A binder at this site must cover aromatic and aliphatic side chains while accommodating the charged and polar groups among them. The target is a polymerase beta nucleotidyltransferase domain-containing protein from Candidatus Desantisbacteria, and the design is a 65-residue minibinder. All structures and binding changes here are computed, not measured.

Target: MKASILIKEALQFCQEKASWRVSGISDLRRGDKWTHSTFRYGLARQISNHLLNNYREIKAVYIFGSTLEDRAGSTSDVDLILVVQKKNELLLHYIRKLKAEVLRAYKKLAGNGTAGLTDLLDVNIVDDEELKQKKGCASLIDSIYTPAIKI

Starting binder: GRFRVPDLSRAEKDRAAAIAAERNPDFRRFYREYRRRPFSLDTIFILAFWQGLLTYDEFEEALAQ

Predicted structure:
């Protein structure tokens, strides 16, 4: 899956959820927190669909953080939790590649304000053992405070 | 902006949510589940909109009551 397609689909999601005025790259560059959060939710949806359809070891994808609170800006990351049965090197390598490709495509879209950005996607991978122990980000999945949302 | 939930008082938000839930079974089911969890009404409305469980028009109509 090409990162440019994921970005294009995230923009289409913005068009579906935004007014008739959100139509392209210039709208995102000047977008408010709602626009940046909607784009990030749309991007996370597309990433989740792709991962779940192509990697059977991935059991679920969750989102948390500023996107869910409508507080995202042009440099905010997209905070994801991937639940896997067991971590493996091929998946880890693919995720690192995906993160780099999505960041590159996003910088072309978002412009000069993102030149120093080192990551757009913050992907936290947890396995079944970490989930049982509520270790790190796994604790957010069933949190009674601000839980992560399955996507 | 499009979805201006943060500009409303808590009472206005509660009223709009109750009316929208009476009129839209999909939103009602979502709202009943999520209002029991530590999400603000702002987040509940935004998530419902993103998931297609509440339209902007339905929200505005509920506010107008």
């Amino acid at each position: 899956m090409k990162a440019s397609i994921l970005i294009k689909e995230a923009l289409q999601f913005c068009q579906e959820k935004a007014s008739w005025r959100v139509s392209g790259i210039s709208d995102l560059r000047r977008g408010d927190k709602w626009t940046h959060s909607t784009f990030r939710y749309g991007l996370a949806r597309q990433i989740s669909n792709h991962l779940l359809n192509n990697y059977r070891e991935i059991k679920a994808v969750y989102i948390f953080g500023s996107t869910l609170e409508d507080r995202a800006g042009s440099t905010s990351d997209v905070d994801l939790i991937l639940v896997v049965q067991k971590k493996n090197e091929l998946l880890l390598h693919y995720i690192r590649k995906l993160k780099a490709e999505v960041l590159r495509a996003y910088k072309k879209l978002a412009g000069n304000g993102t030149a120093g950005l080192t990551d757009l996607l913050d992907v936290n991978i947890v396995d079944d053992e970490e989930l049982k122990q509520k270790k790190g980000c796994a604790s957010l999945i069933d949190s009674i405070y601000t839980p992560a949302i399955k996507i | 902006g499009r979805f201006r939930v943060p500009d409303l008082s808590r009472a206005e938000k509660d009223r709009a949510a109750a009316i929208a839930a009476e009129r839209n079974p999909d939103f009602r089911r979502f709202y009943r589940e999520y209002r029991r969890r530590p999400f603000s009404l702002d987040t509940i409305f935004i998530l419902a909109f993103w998931q297609g469980l509440l339209t902007y028009d339905e929200f505005e109509e509920a506010l107008a009551q």

Initially, the binder's third helix sets Phe49 against target Lys17 and Trp34, and Trp50 among target Phe13, Ser37, Thr38, Tyr41 and Thr67. Binder loop residues Pro38 and Phe39 cover the area around target Pro147. Each mutant is made from, and compared with, the best design so far, the incumbent.

## Mutant 1

The binder with Arg2 to Tyr and Leu47 to Glu is predicted to underperform the incumbent badly. Loop residue Arg2 originally rests on target Trp34, while Leu47 in helix 3 grazes target Tyr41, Leu68 and Ile149. The mutant cannot be placed reliably. A carboxylate may be costly in that greasy setting, though neither mutation is tested alone.

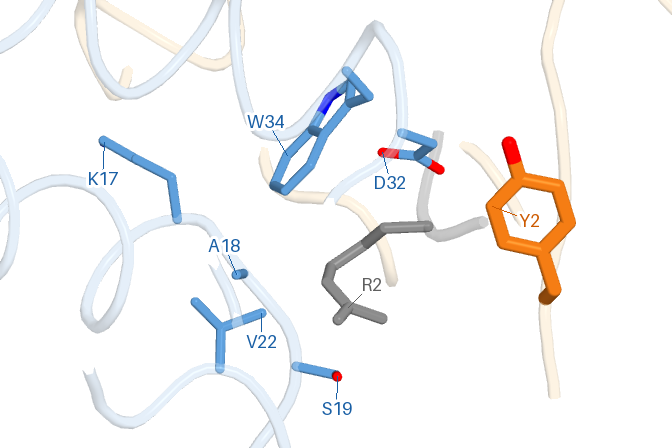
Arg2 to Tyr, overlaid on the earlier pose, with the old side chain gray, the new one orange and target residues, including Asp32 and Trp34, blue. Each close-up shows one of several predicted models, with close polar atoms joined by dashes; a bond that most other predictions lack is treated as absent in the text.

## Mutant 2

Arg2 to Trp seems to help predicted binding. The new indole keeps the contact with target Trp34 and also reaches target Trp20, plausibly burying more nonpolar surface. This mutant becomes the incumbent.

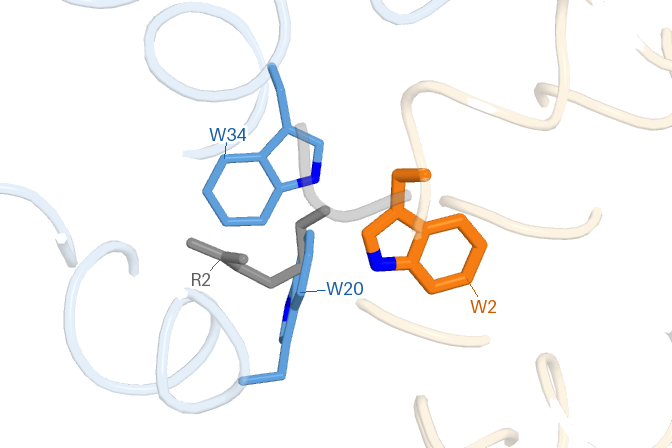
Arg2 to Trp beside target Trp20 and Trp34, with the old binder overlaid on the new pose.

## Mutant 3

Computationally, the binder carrying Tyr34 to Phe and Ile46 to Glu compares very unfavorably with the incumbent. Before mutation, Tyr34 in helix 2 lies against target Ile149, and Ile46 in helix 3 brushes target Trp34 and Leu68. Afterwards, no dependable pose emerges. Glutamate may be repelled by target Glu69 and Asp70, although losing the tyrosine hydroxyl could also matter.

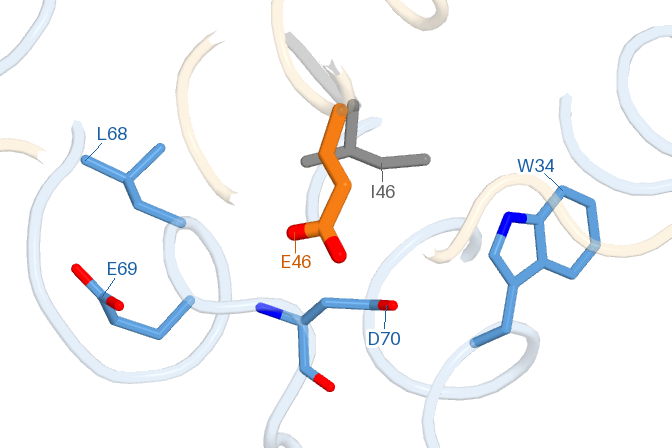
Ile46 to Glu, overlaid on the earlier pose near target Trp34, Leu68, Glu69 and Asp70.

## Mutant 4

For Phe39 to Val with Tyr56 to Phe, the predicted verdict is worse. The smaller valine keeps target Pro147 but loses Ile149, and position 56 in helix 4 lets go of target Trp20. Binder Trp2 and Pro38 also lose some packing, which a new hydrogen bond from binder Gln51 to target Tyr41 apparently cannot offset.

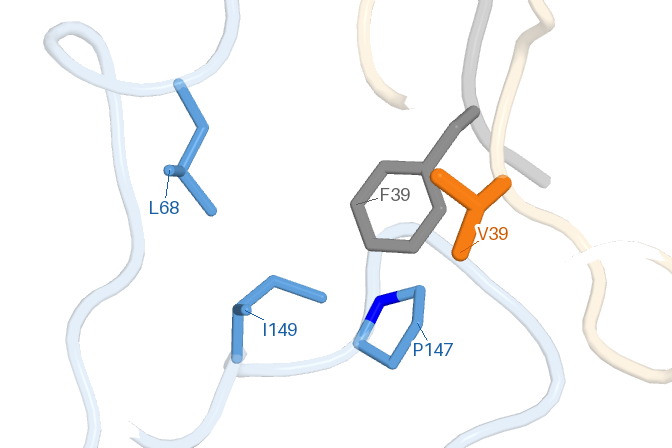
Phe39 to Val beside target Leu68, Pro147 and Ile149.

## Mutant 5

With Phe39 to Leu and Leu47 to Lys, the binder is expected to bind far less avidly. Both original residues contact target Ile149, with Phe39 also covering target Pro147, and the mutant has no convincing placement. Like glutamate earlier, lysine at position 47 may bring charge where hydrocarbon fits better, but the lost ring is another suspect.

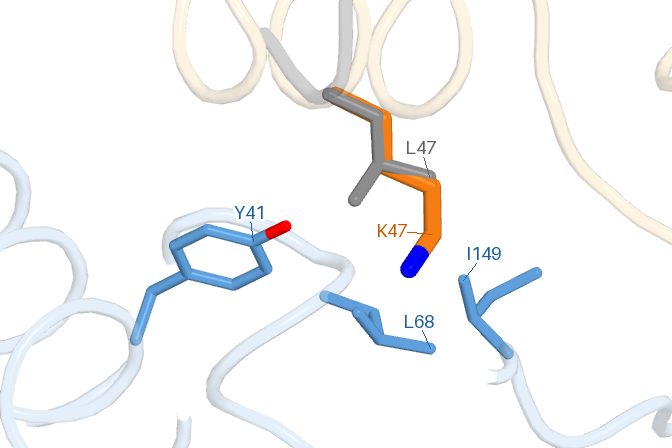
Leu47 to Lys, overlaid on the earlier pose near target Tyr41, Leu68 and Ile149.

## Mutant 6

The binder with Glu58 to Asp and Phe59 to Leu is predicted to outbind the incumbent, and replaces it. Neither helix 4 position holds the target before or after, so the effect is probably indirect. Binder Arg4 gains a salt bridge to target Asp32, and binder Arg4 and Val5 settle on target Trp34 as binder Trp2 leaves it.

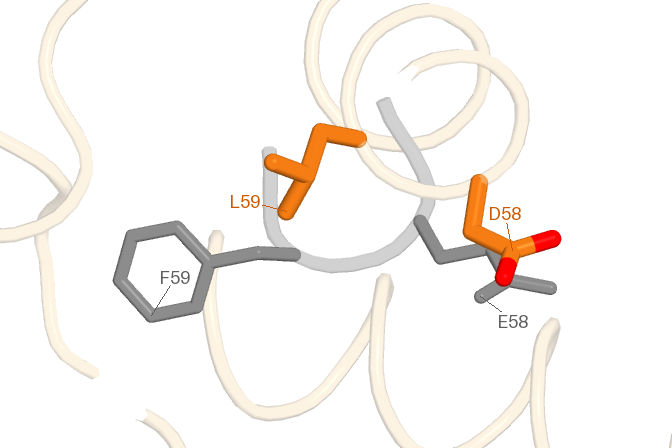
Glu58 to Asp and Phe59 to Leu, with no target residue close enough to draw.

## Mutant 7

Trp2 to Arg seems to do little to predicted binding. Position 2 trades target Arg21 for Ser19, and binder Trp50 adds contact with target Lys17. With its neighbors now covering target Trp34, position 2 may no longer need an indole. The incumbent keeps Trp2.

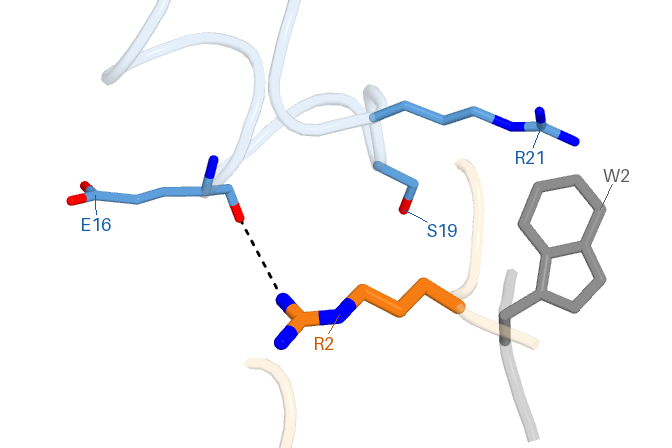
Trp2 to Arg near target Glu16, Ser19 and Arg21.

## Mutant 8

Computationally, the binder carrying Phe3 to Leu binds comparably to the incumbent. Neither side chain at this loop position makes lasting contact with the target, and Phe3 stays.

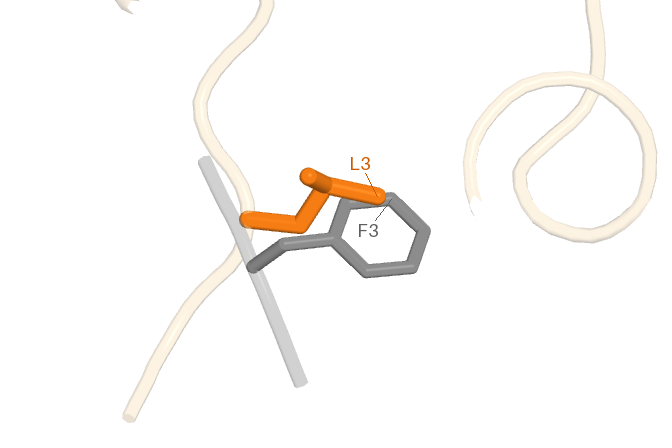
Phe3 to Leu, with no target residue within drawing range.

## Mutant 9

Trp50 to Tyr with Gln51 to Phe is predicted to be far worse. Trp50 fills the target pocket around Phe13 and Tyr41 and hydrogen-bonds to target Thr38, while Gln51 only skims target Tyr41 and Arg45. The mutant's pose is uncertain. Tyrosine probably cannot reproduce the indole's reach and bonding geometry, though Phe51 may share the blame.

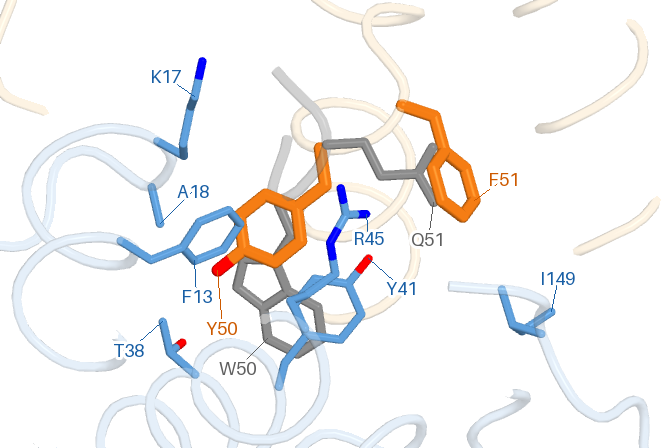
Trp50 to Tyr and Gln51 to Phe among target residues including Phe13, Thr38, Tyr41 and Arg45.

## Mutant 10

With Val5 to Met, Tyr34 to Ile and Ile46 to Trp, modelled binding is much weaker. Positions 5 and 46 still meet target Trp34, but binder Pro6 and Trp50 lose it, and position 34 loosens from target Ile149. Added bulk may crowd out neighboring packing, outweighing a new hydrogen bond from binder Arg37 to the target Ala148 backbone.

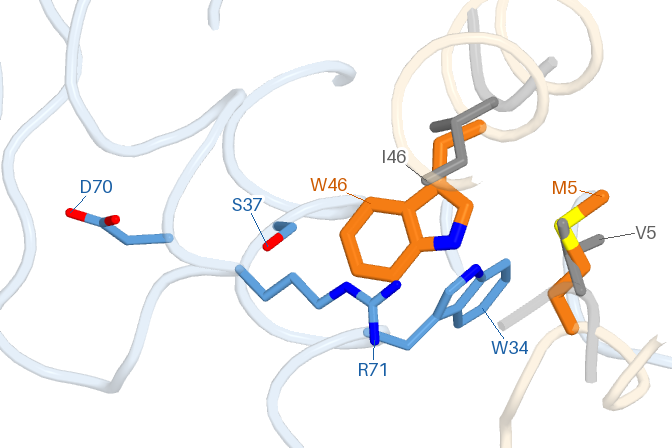
Ile46 to Trp and Val5 to Met near target Trp34, Ser37, Asp70 and Arg71.

## Mutant 11

The binder with Trp50 to Glu and Tyr56 to Asp is predicted to fall far short of the incumbent. It gives up the pocket-filling indole and the tyrosine that hydrogen-bonds to the target Lys17 backbone, and finds no reliable pose. Glutamate probably suits this aromatic pocket poorly, since burying a charge means stripping away its water.

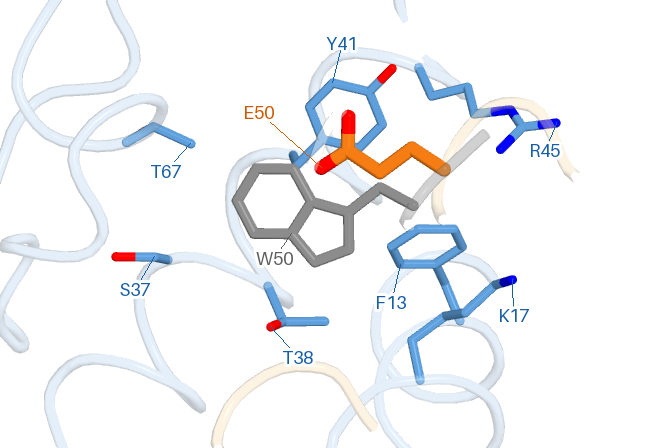
Trp50 to Glu, overlaid on the earlier pose near target Phe13, Thr38 and Tyr41.

## Mutant 12

Ile46 to Leu seems to hurt predicted binding. Leucine keeps target Trp34 and adds target Asp70, so lost contact is not the explanation. The two side chains are isomers, which suggests that the position of the branch matters here.

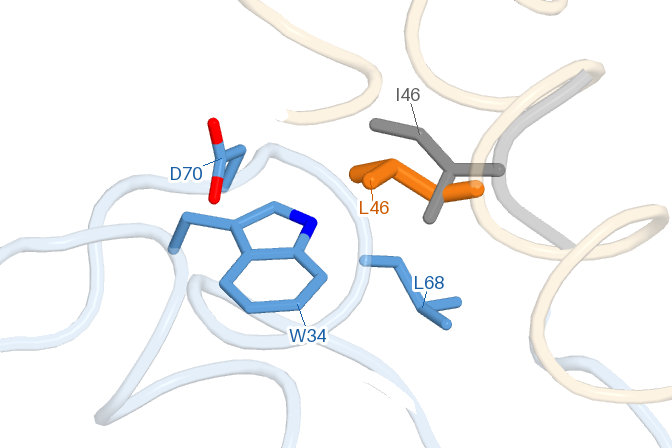
Ile46 to Leu beside target Trp34, Leu68 and Asp70.

## Mutant 13

Computationally, the binder carrying Gly1 to Met, Trp2 to Arg and Tyr34 to Gln roughly matches the incumbent, which stays. Position 1 remains off the interface, position 2 leaves target Arg21, and Gln34 only grazes target Ile149. Binder Arg37 may compensate by meeting target Pro147 and hydrogen-bonding to the target Ala148 backbone.

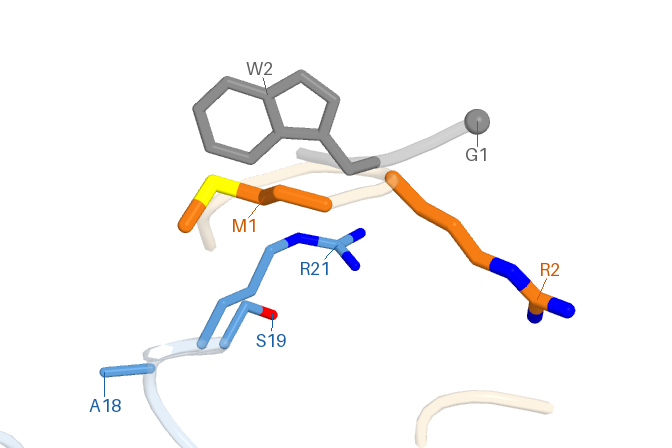
Trp2 to Arg and Gly1 to Met near target Ala18, Ser19 and Arg21.

## Mutant 14

For Trp2 to Arg, Tyr34 to Gln and Leu59 to Phe, the prediction is better, and all three carry forward. Position 2 exchanges target Arg21 for a light touch on Ser19, position 34 eases off target Ile149, and position 59 still makes no lasting contact. The gain may lie in new hydrogen bonds, from binder Arg37 to the target Ala148 backbone and from binder Gln51 to target Tyr41. Each has also appeared in a losing mutant, so neither guarantees improvement.

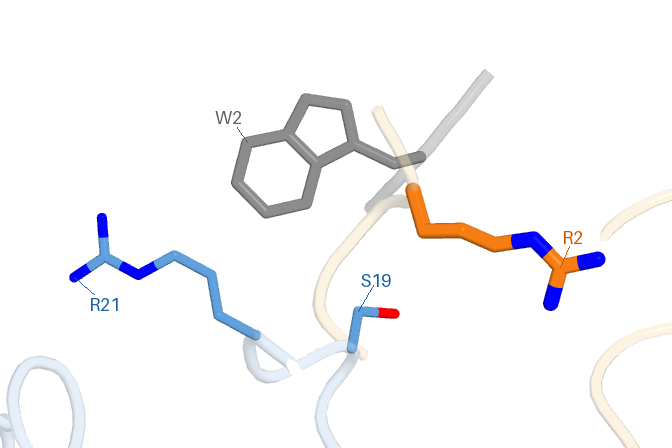
Trp2 to Arg near target Ser19 and Arg21.

## Mutant 15

With Asp26 to Glu, the binder is expected to bind much less avidly. Neither residue engages the target, so contacts do not explain this. Aspartate may stabilize helix 2 in a way the longer glutamate cannot.

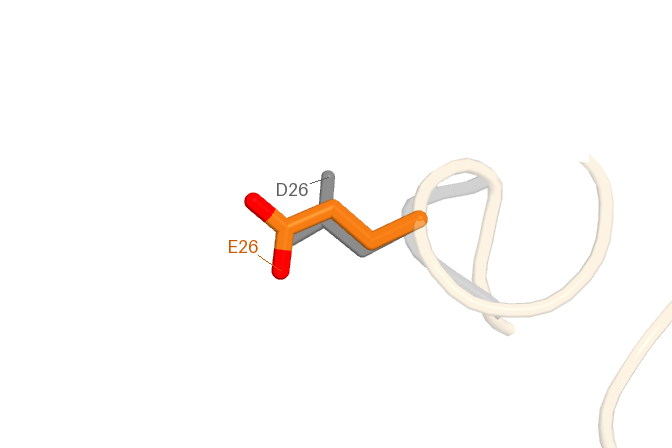
Asp26 to Glu, with no target residue near enough to show.

## Mutant 16

The binder with Gly1 to Met is predicted to underperform the incumbent. This terminal position stays free of the target either way, leaving the loss unexplained by contacts.

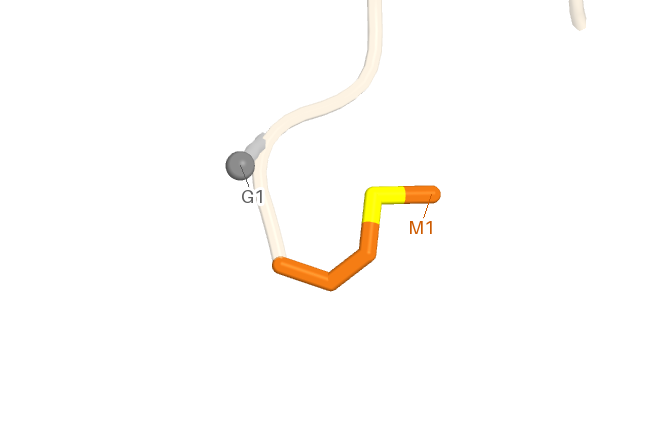
Gly1 to Met, with no target residue close enough to appear.

## The resulting design

The best design is mutant 14: GRFRVPDLSRAEKDRAAAIAAERNPDFRRFYREQRRRPFSLDTIFILAFWQGLLTYDDFEEALAQ

Its predicted binding is far better than the starting binder's. Because positions 2 and 59 revert, its only net mutations are Tyr34 to Gln and Glu58 to Asp. Neither grips the target, so they probably act indirectly.

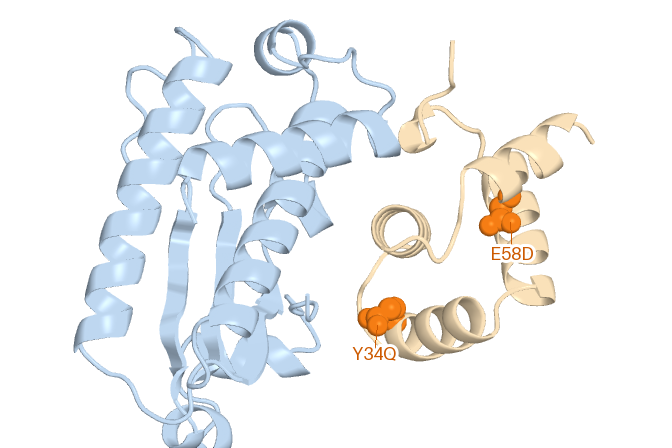
The final complex, with the target pale blue, the binder pale orange and side chains that differ from the start as orange spheres.

The predictions favor a binder with Trp50 in the pocket around target Phe13, Thr38 and Tyr41. Around it, they favor nonpolar packing: Ile46, Phe49, Val5 and Pro6 on target Trp34, and Pro38, Phe39 and Leu47 across the patch around target Pro147 and Ile149. Polar side chains complete the modelled interface, with binder Arg4 pairing with target Asp32, and binder Arg37, Gln51 and Tyr56 supplying hydrogen bonds.

The predictions argue against charge at binder positions 46, 47 and 50, smaller side chains at 39 and 50, and extra bulk at 46, although that evidence comes from combined mutations. Single mutations favor keeping Ile46, Asp26 and Gly1, so neither a conservative swap nor a position off the interface should be assumed harmless.